# Refining a minibinder against ribosomal protein bL9

The target was bL9, a protein of the large subunit of the bacterial ribosome. Its site was a surface of β-strands and adjoining loops, which an 83-residue minibinder met mainly through its first and fourth helices.

Target sequence: MDRKVILLADVKGVGHKNDVVSVSVGYAANYLLPQRLAIEATSERVAALSKHKTAVSQEKDVALARAQDLAAKLTGQSVTVRAKATPQGRLYGAITPDEIAAAIGSQLGVAVEKRTVSTDEPIKALGVYAIALKLNPQVTALVSVTVAEIV

Starting binder sequence: DDERIRRQLRRLLRVLREHGDEFSEEVREFVRELDRLVAEAERGRDGSFVERLQRILREAGERYKGNPIVQFIVRIILRIARQ

Here is the predicted structure of the unmutated complex.
């Protein structure tokens, strides 16, 4: 005789958190339920779980689509950041993510958060740079940043 | 000059490799071609690096002319070379 339960945690060989699984009555009664690794899969709980999963999936799809639209607007675009430099073209300080985000906002009309700006290698000289904007864990935009002297 | 261009190209390639999973196979193939160029130049200290780079960029302009990402990368490299 099997019993349906909703897992509250990942259980090896059984399933993942929030899965509805059929297990033996004994396994549920003597292990999963007492250890709070699962709860009874009543009709009401399964329906609520399904509604929640659908809502979460829809939110992720909307966020992904928005990030993809934003990336399409940004990728291939160029912005200029002006900074003081030595005669040799070295900057007195690295270009900050804030400066790059501000340039994108003012010059491209696209608001991006500074935390999306990848600066693994600091920009410390005049020149042209490719900058990655991590808009979403799955979506990156590439912009060109020209660092030019203030004159 | 050749060393500056190689250094900046290496920086660009690191960014492109880091995000490689998000690119089409055409983009990844172009990046691999550039990686090979830089690697060969580093080992050979060949004075023809810029000429070979220009040839690769010209060929990419034709081979990948329908690929906006490759064309964007080409434009960045050309600007780096003119600094």
């Amino acid at each position: 005789m099997d019993r349906k339960v909703i897992l509250l945690a990942d259980v090896k060989g059984v399933g993942h958190k929030n899965d509805v699984v059929s297990v033996s009555v004994g396994y549920a009664a003597n292990y999963l339920l007492p250890q709070r690794l699962a709860i009874e899969a009543t009709s009401e709980r399964v329906a609520a779980l399904s509604k929640h999963k659908t809502a979460v999936s829809q939110e992720k799809d909307v966020a992904l689509a928005r990030a993809q639209d934003l990336a399409a607007k940004l990728t291939g675009q160029s912005v200029t950041v002006r900074a003081k430099a030595t005669p040799q073209g070295r900057l007195y300080g690295a270009i900050t993510p804030d400066e790059i985000a501000a340039a994108i906002g003012s010059q491209l009309g696209v608001a991006v958060e500074k935390r999306t700006v990848s600066t693994d290698e600091p920009i410390k000289a005049l020149g042209v740079y490719a900058i990655a904007l991590k808009l979403n864990p799955q979506v990156t935009a590439l912009v060109s940043v020209t660092v030019a002297e203030i004159v | 000059d050749d060393e500056r261009i190689r250094r900046q190209l290496r920086r660009l390639l690191r960014v492109l490799r880091e995000h490689g999973d998000e690119f089409s196979e055409e983009v990844r193939e172009f990046v691999r071609e550039l990686d090979r160029l830089v690697a060969e130049a580093e080992r050979g200290r060949d004075g023809s690096f810029v000429e070979r780079l220009q040839r690769i960029l010209r060929e990419a302009g034709e081979r990948y002319k329908g690929n906006p990402i490759v064309q964007f990368i080409v434009r960045i490299i050309l600007r780096i070379a003119r600094q």

All structures and outcomes here were computed, and none was measured.

In the starting model, binder helix 1 ran from the target's acidic loop residues D120 and E121 across to target T140. Helix 4 laid binder F72 and I76 against the strands around target A130 and L142 to S144. Each trial made substitutions in the template, meaning the best design so far, and was compared with it. Substitutions always refer to binder positions.

## Helix 1 and the acidic loop

Trial 1 introduced E18R+E22Q, and predicted affinity was much higher. Binder E18 had placed a negative charge near target D120, whereas R18 lay against that residue and formed salt bridges with both it and target E121. Binder Q22 gave up the glutamate's salt bridge to target K134 but still hydrogen-bonded to the backbone of target T140. Turning repulsion into attraction at position 18 was the likeliest explanation, although neither substitution was tried alone. Both were carried into the template.

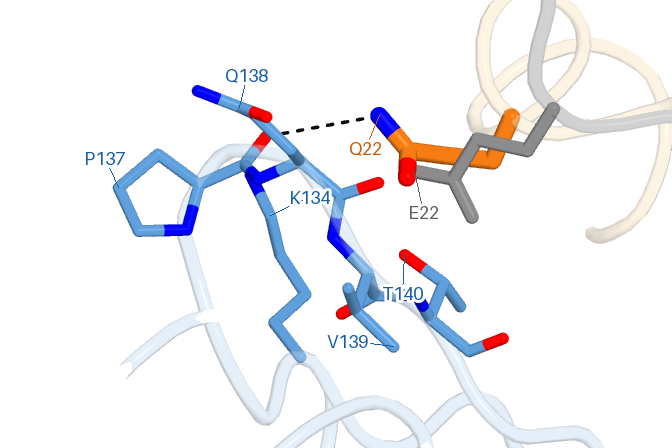
E22Q beside target K134 and P137 to T140, with the old side chain in gray, the new one in orange and target residues in blue. Here and below, any dashes link polar atoms that lie close in one sampled model; the description keeps to bonds found in a majority of the models.

In trial 2, H19F+R63K left predicted affinity about the same, and the template stood. Binder H19 had rested against target A132, K134 and T140, and phenylalanine retained the contacts with A132 and T140. This suggested that a ring could occupy the spot without histidine's polar nitrogens. Binder position 63, on helix 3, had no lasting contact with the target in either form.

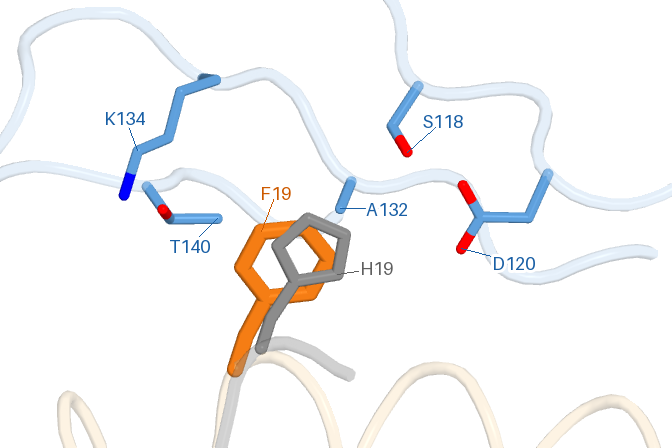
H19F with target S118, D120, A132, K134 and T140.

## Helices 1 and 4 across the strands

Trial 3 tested R11E+F72L, which gave much lower predicted affinity and was discarded. Binder R11 had hydrogen-bonded to the backbone of target E121 and leaned on target Y129, while binder F72 had covered target G76 and L142 to S144. The variant could not be placed reliably on the target, so its contacts were unknown. A new negative charge by the acidic loop and the loss of a broad aromatic face were both plausible causes.

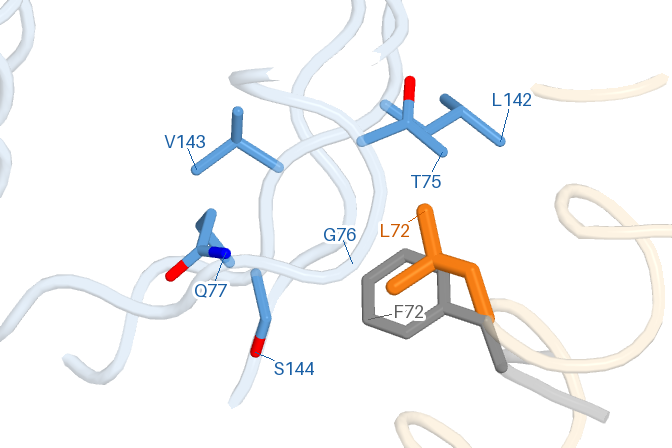
F72L with target T75 to Q77 and L142 to S144.

With F72Y+R79L, trial 4 made predicted affinity far lower, so the template was retained. Binder Y72 hydrogen-bonded to the backbone of target Q77 and S144, but lost the close fit that phenylalanine had against target V143 and S144. Binder L79 touched target V128, as arginine had. Accommodating the hydroxyl may have shifted the ring, though the leucine could also have contributed. Added hydrogen bonds did not guarantee a better interface.

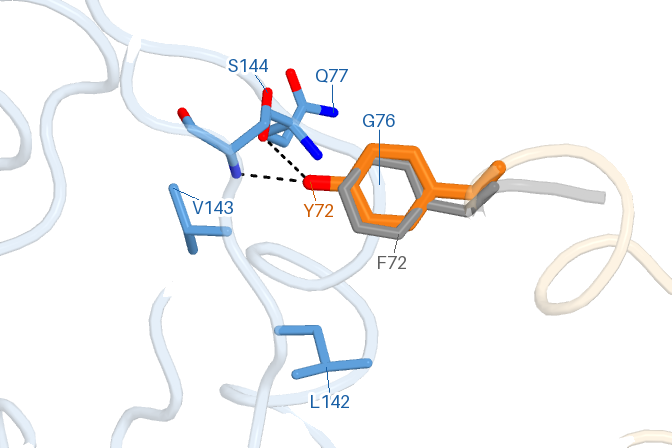
F72Y with target G76, Q77 and L142 to S144.

Trial 5, H19Y+Q22H, produced no appreciable change in predicted affinity and was not kept. Binder Y19 stayed on target A132 and T140 and reached far enough to hydrogen-bond with target S118 and D120. Binder H22 preserved the bond to the backbone of target T140, adding bonds to that residue's side chain and to the backbone of target P137. Polar groups must shed water to pair up, which may explain why these additions brought no net gain.

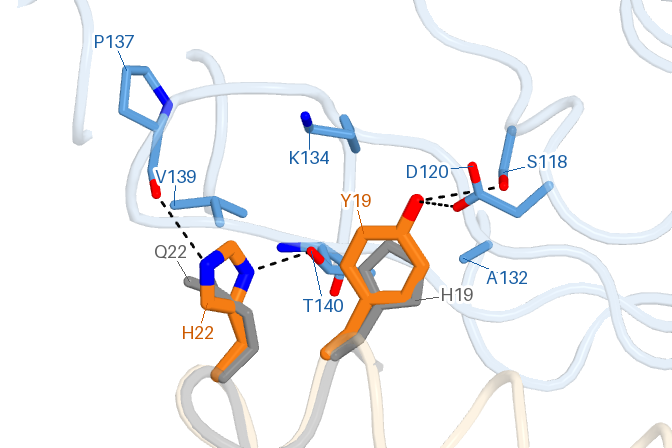
Q22H and H19Y among target residues including S118, D120, A132, P137 and T140.

After R11H+Q83N in trial 6, predicted affinity was essentially unchanged, as was the template. Binder H11 reproduced arginine's hydrogen bond to the backbone of target E121 and its contact with target Y129, suggesting that a full positive charge was dispensable there. The shorter binder N83 no longer reached target G127. Elsewhere, binder Q8 engaged target V128 and Y129 and binder I80 met target V128, while binder I76 left target A130.

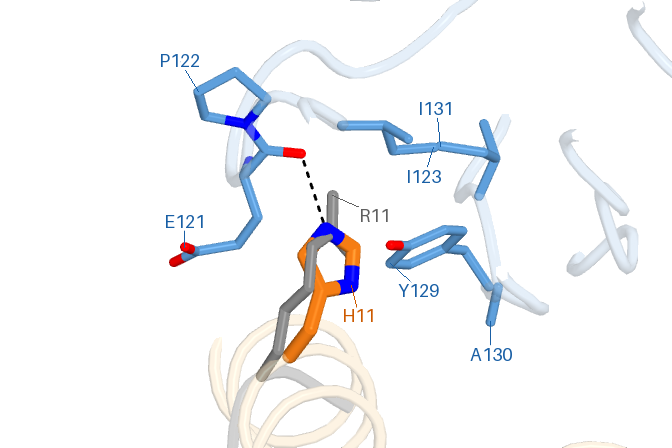
R11H with target E121 to I123 and Y129 to I131.

Trial 7 brought in P68Q+R79A, and predicted affinity was higher. Binder position 68, early in helix 4, made no persistent target contact before or after, and binder A79 touched target V128 just as R79 had. The contacts therefore did not explain the gain. Alanine favors helices and has no flexible side chain to immobilize, and replacing proline could have altered the start of the helix, but these remained conjectures. Both substitutions joined the template.

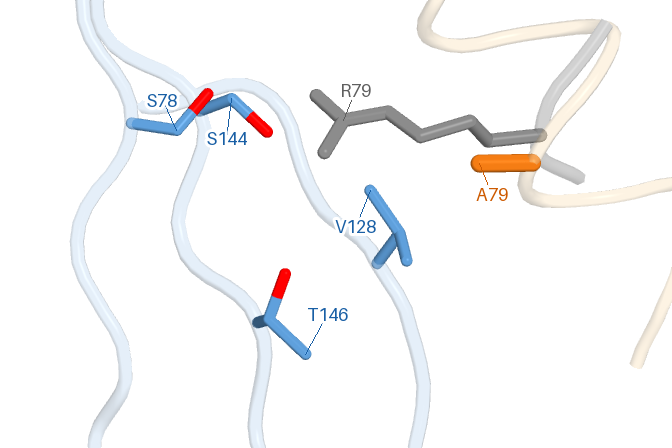
R79A with target S78, V128, S144 and T146.

## Helix 3 and the rim of the interface

In trial 8, E62R+L78R kept predicted affinity roughly level and was not adopted. Neither position 62 on binder helix 3 nor position 78 on helix 4 engaged the target steadily, with either side chain. Binder R11 gained a salt bridge to target E121, while binder V15 lost touch with that glutamate. Extra positive charge away from the contact surface appeared to offer little.

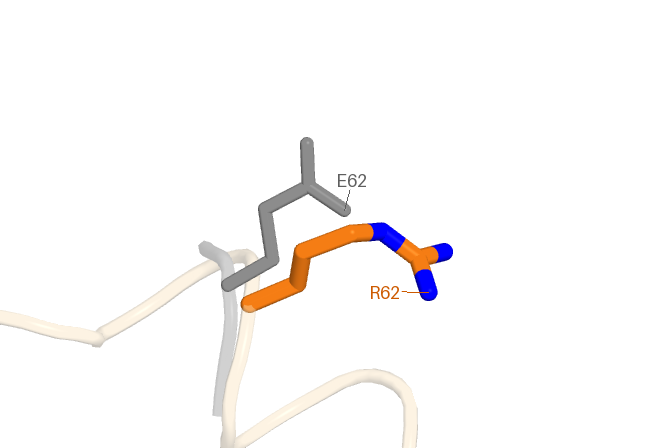
E62R, with no target residue near enough to be drawn.

Trial 9 tried F49W+R75Q, with predicted affinity similar to that of the template, which stayed in place. Binder position 49, on helix 3, remained out of contact. Binder R75 had only grazed target G76, and glutamine made no lasting contact. Binder Q22 also lost a hydrogen bond to the backbone of target Q138, apparently at little cost.

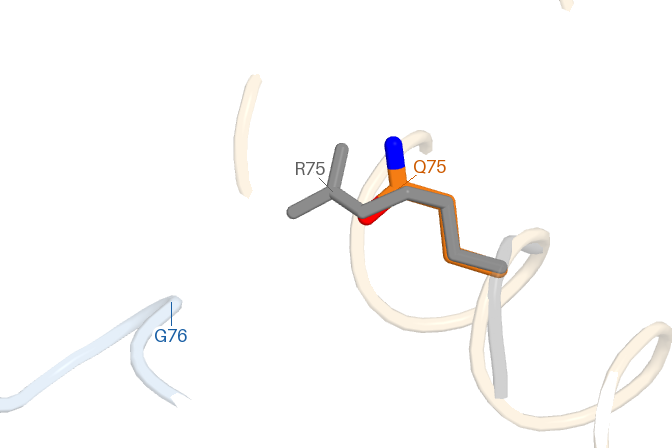
R75Q near target G76.

## The acidic loop and the surrounding surface

For R11S+I76V, in trial 10, predicted affinity was lower and the pair was dropped. Binder S11 hydrogen-bonded to target D120 but lacked arginine's hold on target E121 and Y129. Binder R14 and V15 moved their close contacts from target E121 to D120, as though helix 1 had slipped along the loop. On helix 4, the smaller V76 only skimmed target V128 and S144, where isoleucine had sat against target A130 and S144. Either loss could have mattered.

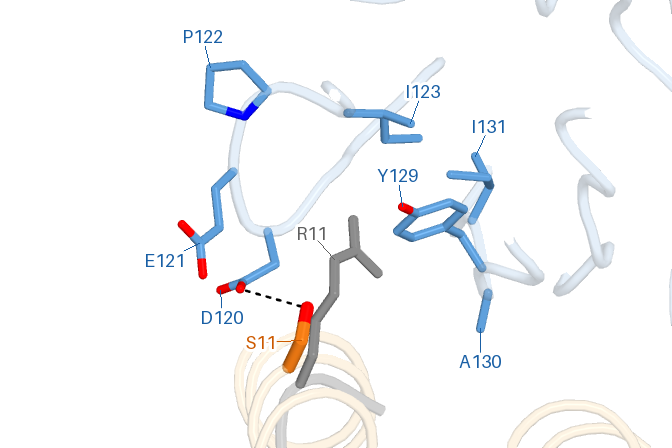
R11S with target D120 to I123 and Y129 to I131.

Trial 11 made D2R+N67E, and predicted affinity held steady, leaving the template as it was. Binder position 2, at the start of helix 1, and position 67, in a loop, had no stable target contacts before or after. Among the changes elsewhere, binder R11 gained a salt bridge to target E121 and binder V15 lost contact with it, without evident net effect.

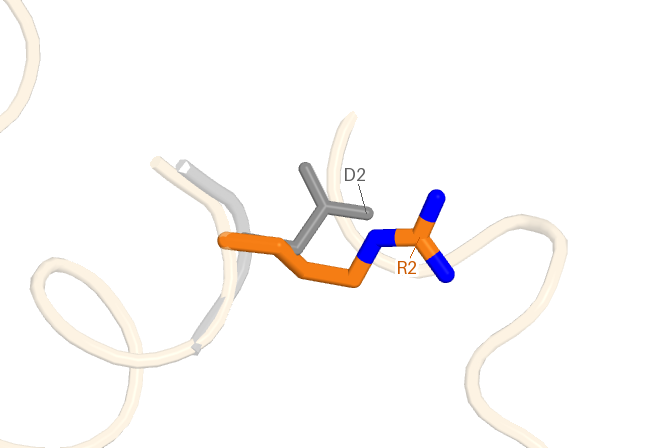
D2R, with no target residue close enough to appear.

Trial 12 combined R11S+H19E, which lowered predicted affinity and was set aside. Binder E19 kept histidine's contacts with target A132 and T140, adding a salt bridge to target K134 and a hydrogen bond to T140. Binder S11, however, merely brushed target D120, and binder R14 again shifted toward that aspartate. The loss of position 11's contacts with target E121 and Y129 seemed the likelier cause, though a cost from the new glutamate could not be excluded.

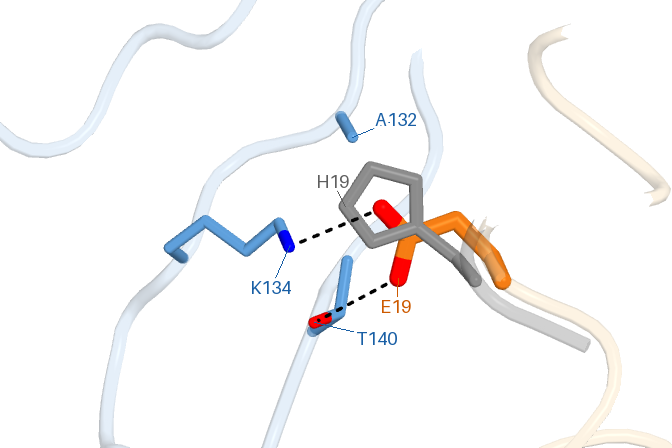
H19E with target A132, K134 and T140.

R11S+I76L followed in trial 13, and predicted affinity came out lower, so the template remained. Binder L76 still touched target A130 but exchanged target S144 for V128. Binder S11 once more engaged target D120 in place of E121 and Y129, and binder R14 and V15 lost their close fit against target E121. A similar rearrangement and a decline had now accompanied R11S with three different partners, which implicated the serine without isolating it.

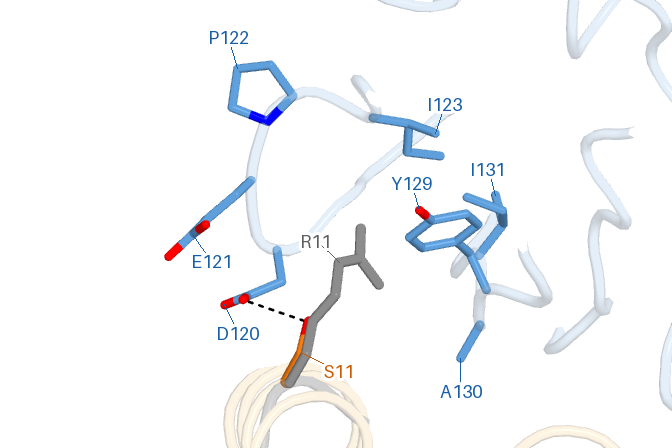
R11S beside target residues including D120, E121 and Y129.

## The interface edges and the supporting helices

Trial 14 introduced Q8W+Q83Y; predicted affinity was much lower, and neither was kept. Binder Q8, on helix 1, had scarcely reached target Y129, whereas tryptophan lay against it. At the binder's C-terminus, Y83 contacted target V128 in place of G127. Binder R14 lost its close fit against target E121, though binder R11 gained a salt bridge there. The bulky rings may have disturbed how the helices settled, but the contacts did not clearly account for so large a drop.

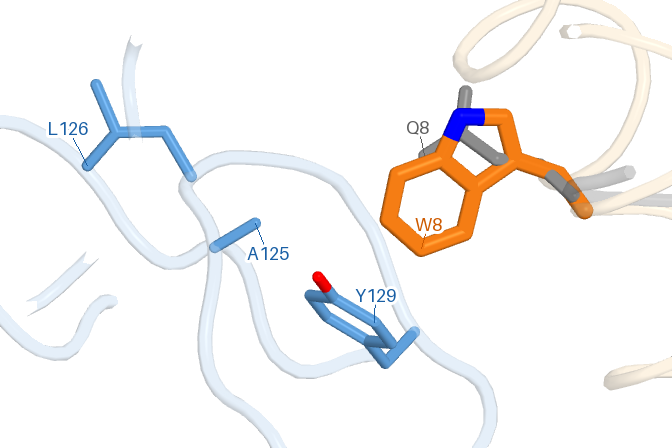
Q8W with target A125, L126 and Y129.

With R14K+R75L in trial 15, predicted affinity was about the same, and the template was retained. Binder K14 preserved the salt bridge to target E121, although it no longer lay along that residue as arginine had. The charge thus seemed more important than the particular side chain carrying it. Binder L75 gave up only a glancing contact with target G76.

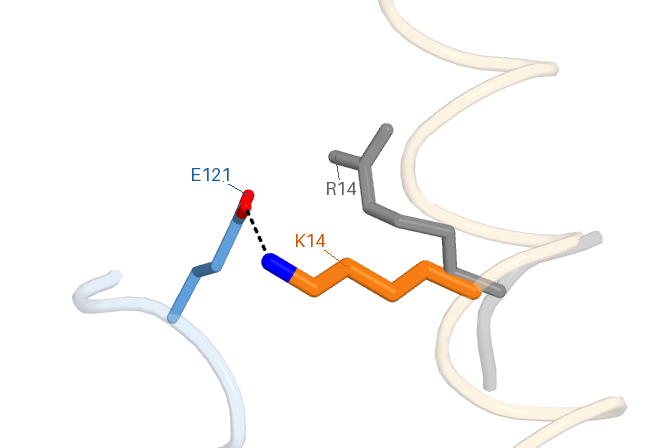
R14K beside target E121.

Trial 16 tested A41G+Q54R, which made no real difference to predicted affinity and was not carried forward. These positions, on binder helices 2 and 3, had no sustained target contact in either form. The hydrogen bond from binder Q22 to the backbone of target Q138 disappeared, again with no apparent penalty.

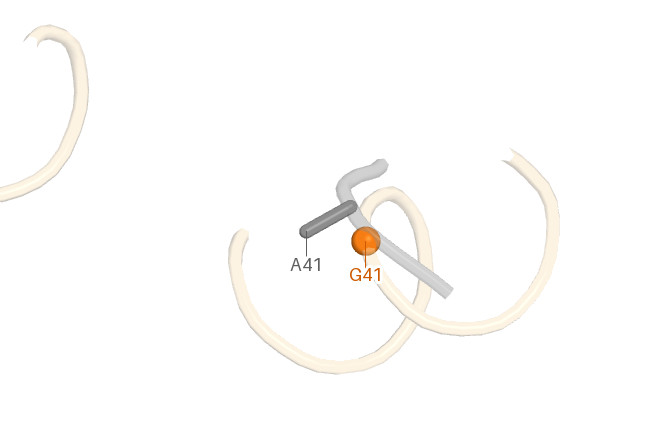
A41G, with no target residue within drawing distance.

## The interface as a whole

The best design overall came from trial 7 and carried E18R+E22Q+P68Q+R79A. Its predicted affinity was much higher than that of the starting binder, and its interface was modelled with confidence.

Final binder sequence: DDERIRRQLRRLLRVLRRHGDQFSEEVREFVRELDRLVAEAERGRDGSFVERLQRILREAGERYKGNQIVQFIVRIILAIARQ

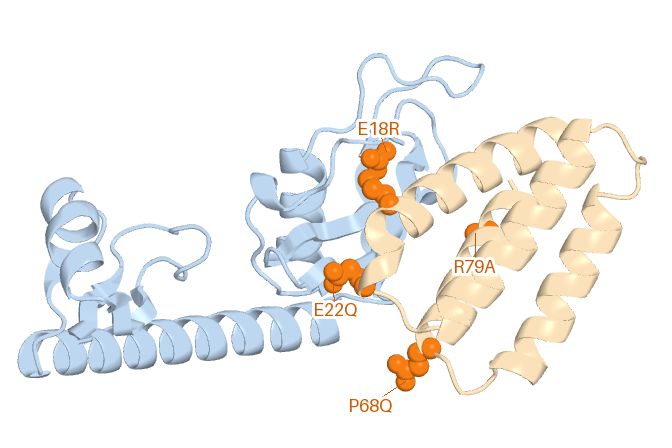
The whole final complex, with the target in pale blue, the binder in pale orange and side chains that differ from the start as orange spheres.

On binder helix 1, the predictions favored positive side chains facing target D120 and E121: arginine at 18, and arginine or lysine at 14. Position 11 did best with arginine or histidine, which reached both target Y129 and the backbone of target E121. Position 19 accepted histidine, phenylalanine or tyrosine over target A132 and T140, and position 22 suited glutamine or histidine bonded to the backbone of target T140.

On binder helix 4, they favored phenylalanine at 72 against target G76 and L142 to S144, isoleucine at 76 against target A130 and S144, and alanine at 79 beside target V128, together with glutamine at 68.

Because substitutions came in pairs, these preferences were inferences, as were the things to avoid on the binder: acidic residues facing the acidic loop, serine at 11, leucine or tyrosine at 72, and large aromatic rings at 8 and 83 together.